The target was a DUF2680 domain-containing protein.

Target sequence: MKAPVKKFFLTSILMMSFTPIGYANNVIQQHANGEEGQLVYHVKYDYDAICKVLGITQDVYDQYWKEGLSIVDMAKREGIDQREIINYFVTFHYQEMQKWRKKGAMNEHHYFDLVYDLKDEITDFIERNPNKE

Starting nanobody, numbered sequentially along the chain: QVQLQESGGGLVQAGGSLRLSCAASGSISSIRSTGWYRQAPGKEREFVAAINSRDGTDYRDSVKGRFTISRDNAKNTVYLQMNSLKPEDTAVYYCAALARRGGSIYIYWGQGTQVTVSS

The two are predicted to dock like this:
């Protein structure tokens, strides 16, 4: 199963639909009516790369996902150290955040707030599967 | 979506105190941090203070020791206690929140509240 990002990865934390994305719109200076919000950061995971780290094909990933396995569960089944999984995701987020910082969408205070929580956010993501139970 | 409502602004003499409030509604569980910015006439908006989900705080150097940011999770409200106010603190103060929506992080702004410090 190849991304775009599946809604239920996102609903493990929030009950929000995945919004249309693909644009790095860096309008941080506005103080208009804030109901719609202004984009600061977006991550789009690369499931081909995730499968490579797990040592499996996309078809195997999709089957494991349907069985209710989290990414951590898949790593365990395949004999992959969970630290390798965490390192991959940390590196991926770090690289993506630098792009958003260069565009001016993410100021220094936003960056430190996101980095402070990053390990916990990654851990929650890789340990959840909405198909479980 | 997150809506922010500021209150507590007003006119105060130098040396006085004010407490600003920022009440959040909507998708409040998605908020990762909340902060205050200010903008004086003819100047760029500048960061004042922020508090994150783990009660970590950050302050602009010129307000450290005078301003305190805090959060009341039961009321979904963030406060800015402003003491020892100076005329240069005069500005419109804006609340801003960082919130996660799916794979994205957005910033949401309130409409602002005026703080005027007379000498």
């Amino acid at each position: 199963m190849k991304a775009p990002v599946k809604k239920f990865f996102l609903t493990s934390i929030l009950m929000m639909s995945f919004t249309p994305i693909g644009y790095a719109n860096n309008v941080i200076q506005q103080h208009a009516n804030g109901e719609e919000g202004q984009l600061v950061y977006h991550v789009k995971y690369d499931y081909d790369a995730i499968c490579k780290v797990l040592g499996i094909t996309q078809d195997v990933y999709d089957q494991y996902w349907k069985e209710g396995l989290s990414i951590v569960d898949m790593a365990k089944r395949e004999g992959i150290d969970q630290r390798e999984i965490i390192n991959y995701f940390v590196t991926f987020h770090y690289q993506e955040m630098q792009k958003w910082r260069k565009k001016g969408a993410m100021n220094e205070h936003h960056y430190f707030d996101l980095v402070y929580d990053l390990k916990d956010e990654i851990t929650d993501f890789i340990e959840r599967n909405p198909n479980k139970e | 979506q997150v809506q922010l409502q500021e209150s507590g602004g007003g006119l105060v003499q130098a040396g006085g105190s004010l407490r600003l409030s920022c009440a959040a509604s909507g998708s409040i569980s998605s908020i990762r941090s909340t902060g205050w910015y200010r903008q004086a006439p003819g100047k760029e908006r500048e960061f004042v203070a922020a508090i994150n989900s783990r009660d970590g705080t950050d302050y602009r150097d010129s307000v450290k020791g005078r301003f305190t940011i805090s959060r009341d999770n039961a009321k979904n409200t963030v406060y800015l206690q402003m003491n020892s106010l100076k005329p240069e603190d005069t500005a419109v103060y804006y609340c801003a929140a960082l919130a996660r929506r799916g794979g994205s992080i957005y910033i949401y702004w309130g409409q602002g509240t005026q703080v005027t410090v007379s000498s």

All structures and binding effects described here were predicted by computation, and none was measured in an experiment.

The first mutant combined G102W and I105L, and the takeaway was that predicted binding deteriorated. Both positions lay in the binder's CDR3. G102 had made no lasting contact, and tryptophan only grazed target T11. L105 kept the isoleucine's backbone hydrogen bonds to target V40 and Y41 and its packing against those residues and L114. The binder shifted and its Y108 left target G34, but the contacts did not clearly explain the loss. The starting design remained the current lead.

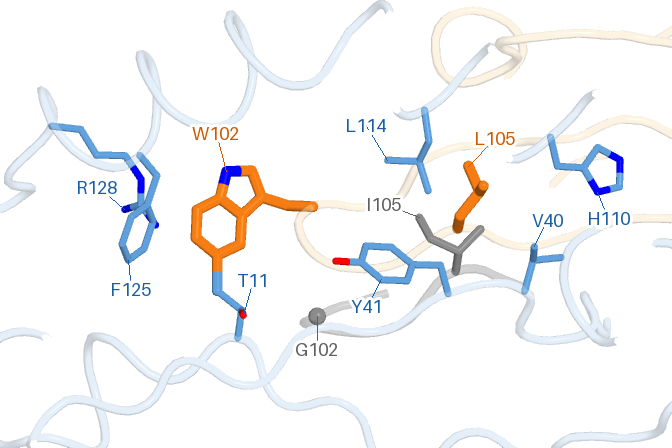
I105L and G102W near target T11, V40, Y41 and L114, with old side chains in gray, new ones in orange and target residues in blue. These views use one predicted model apiece and draw its polar contacts as dashes; some don't hold up in repeat predictions, and the text doesn't count them.

I105V, made alone, improved predicted binding. Valine preserved the backbone bonds to target V40 and Y41 and still rested against Y41 and L114, though no longer against V40. As the pose adjusted, binder S33 settled against target D113 and binder W109 left target H31. A smaller residue that keeps a strand-favoring beta branch may have seated CDR3 better along the target strand. This mutant became the current lead.

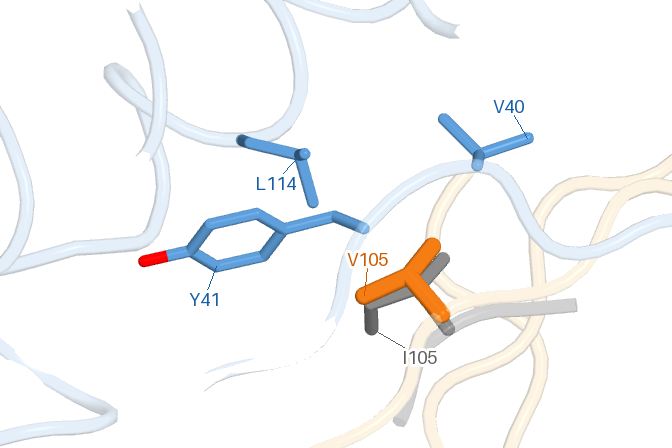
I105V beside target V40, Y41 and L114.

For N52T in CDR2 with I107L in CDR3, the computed consequence for complex formation was a gain. N52 had touched only target Y116, whereas threonine also met D113 and D117 and hydrogen-bonded to the latter. L107 kept the backbone bond to target Q38 but gave up the isoleucine's packing against Q38, V40 and H110. In the shifted pose, binder R54 gained a salt bridge to target D124, while binder R100 lost its bridge to E121. The threonine's fit to the acidic helix was a plausible cause, although neither edit was tested alone. Both were carried forward.

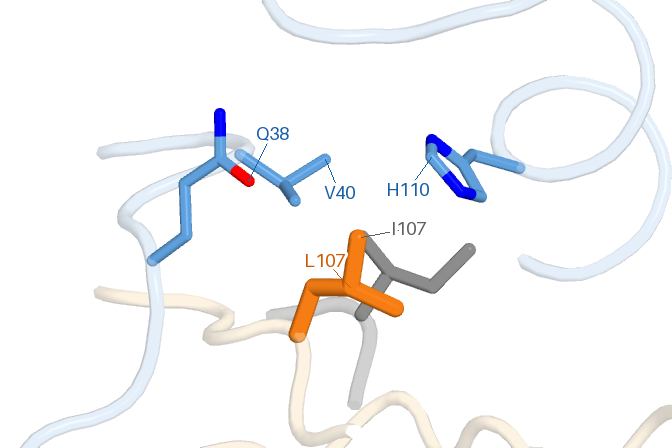
I107L beside target Q38, V40 and H110.

Modeling suggested that, upon R54S in CDR2, the binder retained about the same affinity. Arginine had lain against target D117 and D120 and formed a salt bridge with D124. Serine instead hydrogen-bonded to D117, and binder R100 regained its bridge to target E121. These exchanges may have roughly cancelled, and the edit was not adopted at this point.

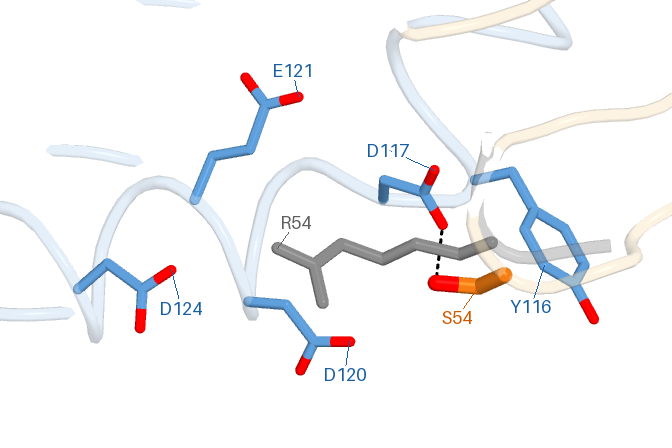
R54S among target Y116, D117, D120, E121 and D124.

What S53K and D58V did together, basically, was reduce predicted binding sharply. In CDR2, S53 had hydrogen-bonded to target D117, but lysine found no stable partner despite the acidic surroundings. V58 touched target F112, as the aspartate had. The binder moved, and its T52 lost hold of target D113 and D117. Disruption of these short-range contacts could explain the loss, though the blame could not be divided between the edits. Both were discarded.

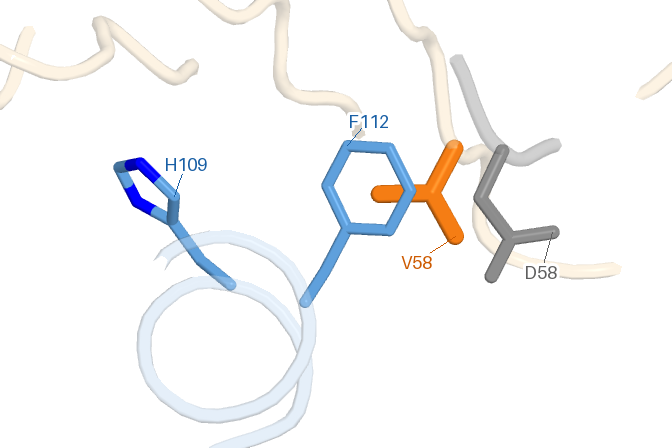
D58V beside target H109 and F112.

R54S, D58R and G103F together were a probable improvement in modeled binding. S54 again traded the arginine's contacts for a hydrogen bond to target D117. Where D58 had only touched target F112, arginine also lay against H109, hydrogen-bonded to its side chain and backbone, and formed a salt bridge with D113. In CDR3, F103 kept the glycine's backbone bond to target V43, added one to H42, and nestled against V43, Y45 and F125. The pose shifted, restoring the bridge from binder R100 to target E121 but separating binder T52 from D117. Charge complementarity and burial of an aromatic ring were both reasonable explanations. All three edits entered the current lead.

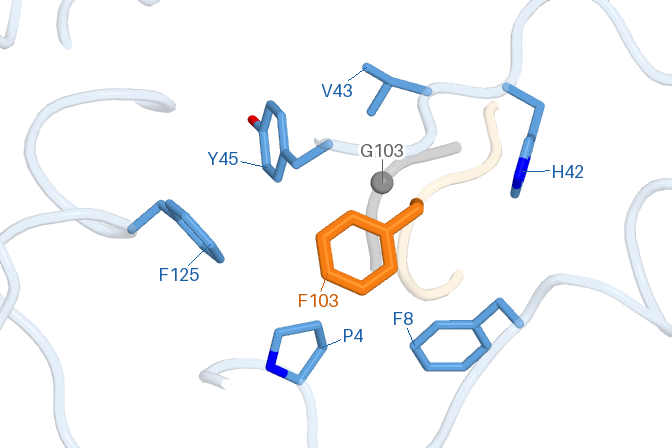
G103F among target H42, V43, Y45 and F125.

The takeaway for S29D in CDR1 was that predicted binding held steady. Neither serine nor aspartate engaged the target consistently. Nearby binder R32 picked up contacts with target L114 and E121 without evident benefit, and the current lead stayed as it was.

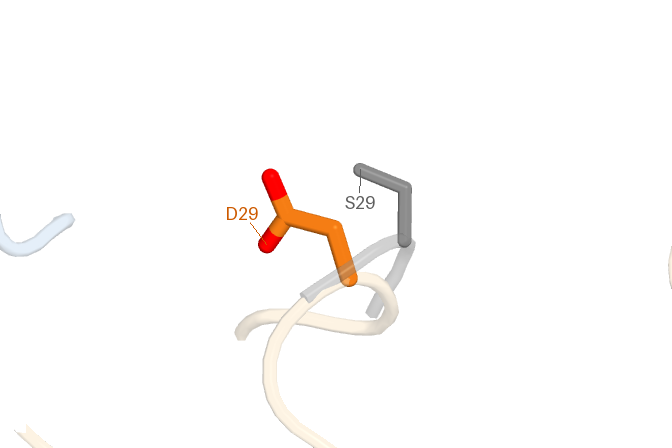
S29D, with no target residue near enough to be drawn.

The combination of S54L, R58Y and Y106Q greatly weakened predicted binding. L54 leaned on target Y116 but could not supply the serine's hydrogen bond to D117. Y58 still touched target H109, yet lacked the arginine's hydrogen bonds, its contact with F112 and its salt bridge to D113. In CDR3, Q106 covered target G37, Q38 and L39 as tyrosine had. The binder also shifted, breaking the bridge from its R32 to target E121. The lost polar contacts seemed the likeliest cause, and none of the edits was kept.

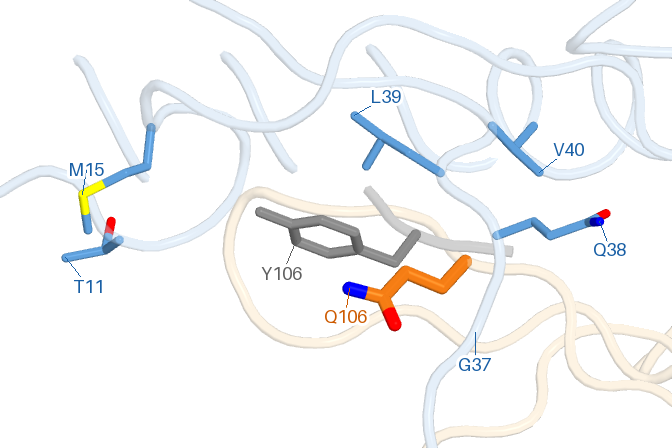
Y106Q beside target G37, Q38 and L39.

For R58L with S104Y, the computed consequence for binding was a large loss. Of the arginine's partners, leucine retained only target F112. In CDR3, Y104 replaced the serine's hydrogen bond to target H42 with packing against L39 and H42. The pose changed, and binder L98 came away from target V40 and L114. Both edits exchanged hydrogen bonding for packing, so either could have been costly. The current lead was retained.

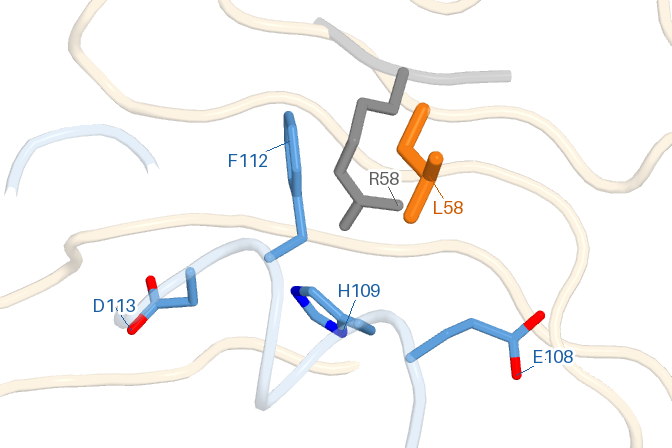
R58L near target H109, F112 and D113.

Modeling suggested that the binder's affinity was essentially unchanged by S30G. This CDR1 position had no persistent target contact with or without its side chain. Binder R32 gained some packing against target E121, but the edit was not carried forward.

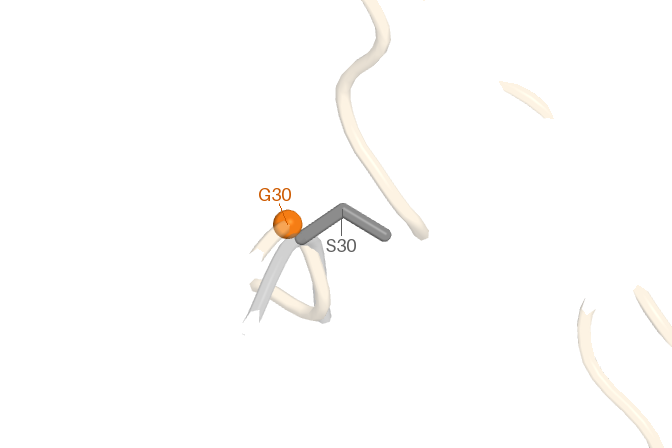
S30G, with no target residue within drawing range.

What S29D and S30G did in combination was leave predicted binding about where it had been. Neither position engaged the target before or after, consistent with a tolerant stretch of CDR1 outside the interface. The pair was set aside.

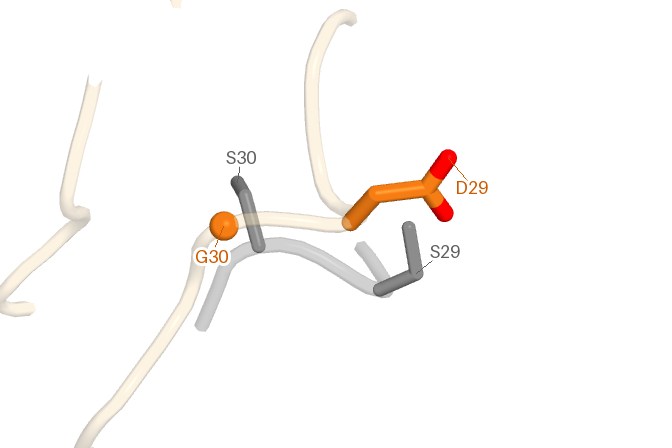
S29D and S30G, with no target residue close enough to show.

R32Y, R58N and L107E amounted to a probable severe impairment of modeled binding. In CDR1, Y32 lay against target L114 and E121 but forfeited the arginine's salt bridge to E121. N58 merely brushed target H109 and F112, losing the hydrogen bonds and the bridge to D113. E107 kept the backbone bond to target Q38 and added packing and a hydrogen bond with H110, while binder L98 lost target V40 and L114. Removing positive charges and adding a negative one likely suited this acidic surface poorly. The current lead stood.

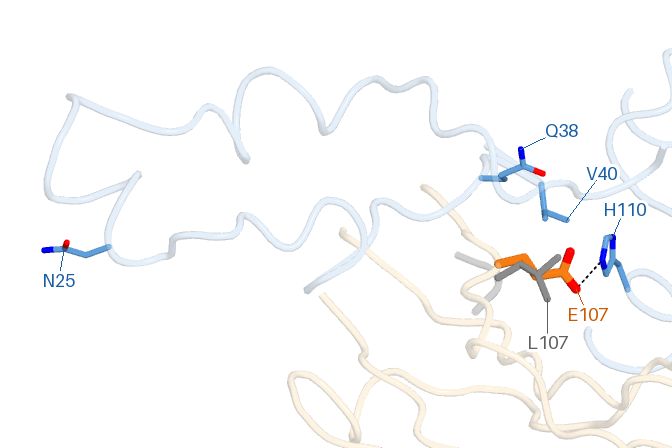
L107E near target Q38, V40 and H110.

For G56Y with Y108H, the takeaway was that computed binding stayed about level. In CDR2, tyrosine turned the glycine's glancing contact with target Y116 into real packing, but binder T52 lost its own contact with that ring, perhaps offsetting any gain. In CDR3, H108 sat against target E36 and G37 just as tyrosine had. Neither edit was adopted.

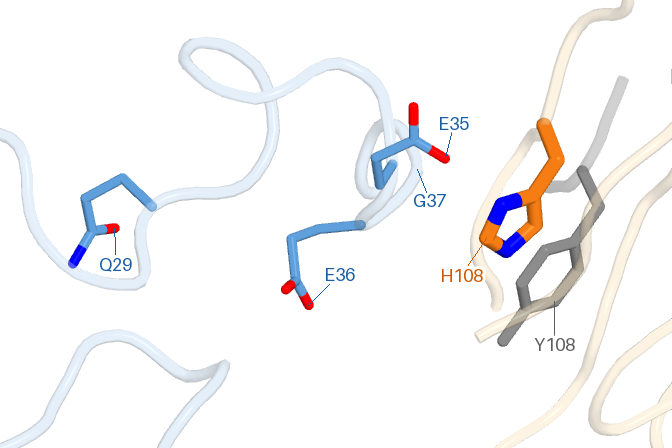
Y108H beside target E35, E36 and G37.

The CDR3 edits L98Q, R100K and V105D weakened predicted binding drastically. In the current lead, L98 had fitted against target V40, H110 and L114, R100 had paired with target E121, and V105 had bonded along the target strand while touching Y41 and L114. The mutant could not be placed reliably on the target, so its contacts were unknown. Since lysine preserved the charge at 100, putting polar and charged groups into a largely hydrophobic patch was the more likely problem. The mutant was dropped.

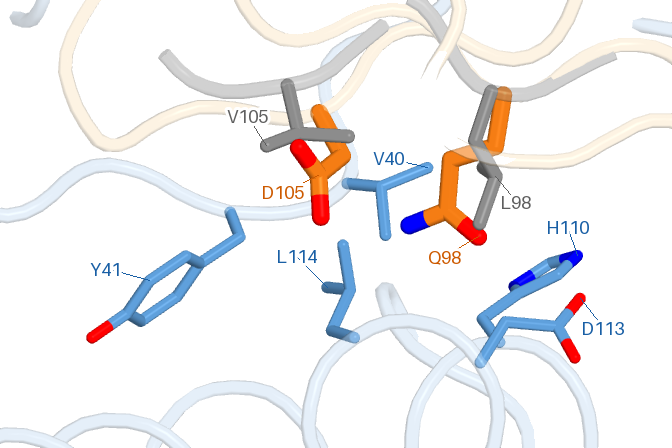
L98Q and V105D laid onto the earlier design's pose, near target V40, Y41, H110 and L114.

For L98T with R101H, both in CDR3, the predicted consequence for complex formation was a loss. Threonine only skimmed target H110 and no longer reached V40 or L114 as leucine had. R101 had been in marginal contact with target M15 and E36, and histidine had no regular partner. Because position 101 had so little contact to lose, the smaller, more polar residue at 98 was the likelier cause. Neither edit was kept.

The best design overall was therefore the lead carrying N52T, R54S, D58R, G103F, I105V and I107L. It was predicted to bind far better than the starting nanobody, and its interface was modeled with confidence.

Final sequence: QVQLQESGGGLVQAGGSLRLSCAASGSISSIRSTGWYRQAPGKEREFVAAITSSDGTRYRDSVKGRFTISRDNAKNTVYLQMNSLKPEDTAVYYCAALARRGFSVYLYWGQGTQVTVSS

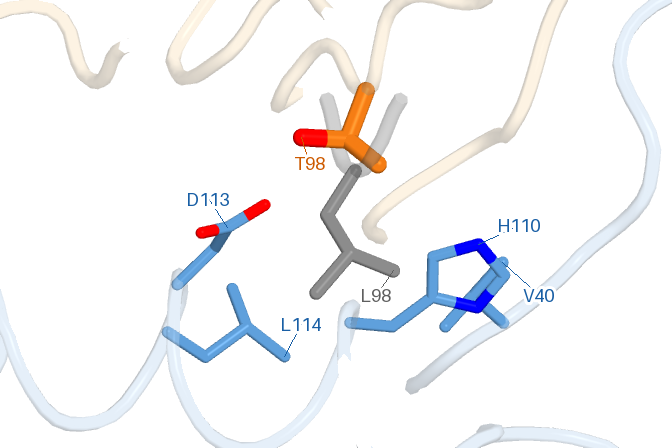
L98T near target V40, H110, D113 and L114.



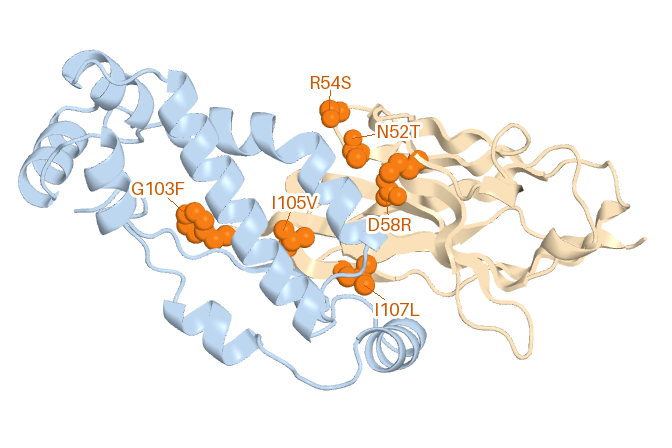
The whole final complex, with the target in pale blue, the binder in pale orange and side chains that differ from the start as orange spheres.

The predictions favored a binder that engaged both the target's strand and its acidic helical face. Along the strand, binder positions 103, 105 and 107 made backbone hydrogen bonds spanning target Q38 to V43. The preferred side chains here were hydrophobic: a compact valine at 105, the only gain traced to a single edit, a leucine at 98 reaching target V40 and L114, and an aromatic ring at 103 against target Y45 and F125.

On the helical face, the favored design placed arginine at binder position 58 to meet target H109 and D113, and at 32 and 100 to pair with target E121. Small hydroxyl-bearing residues occupied binder positions 33, 52, 53 and 54, while positions 29, 30, 56 and 108 tolerated the edits tried. Judging from mutants with several edits each, the predictions argued against polar residues at 98 or 105, a long lysine at 53, and giving up the arginine at 58.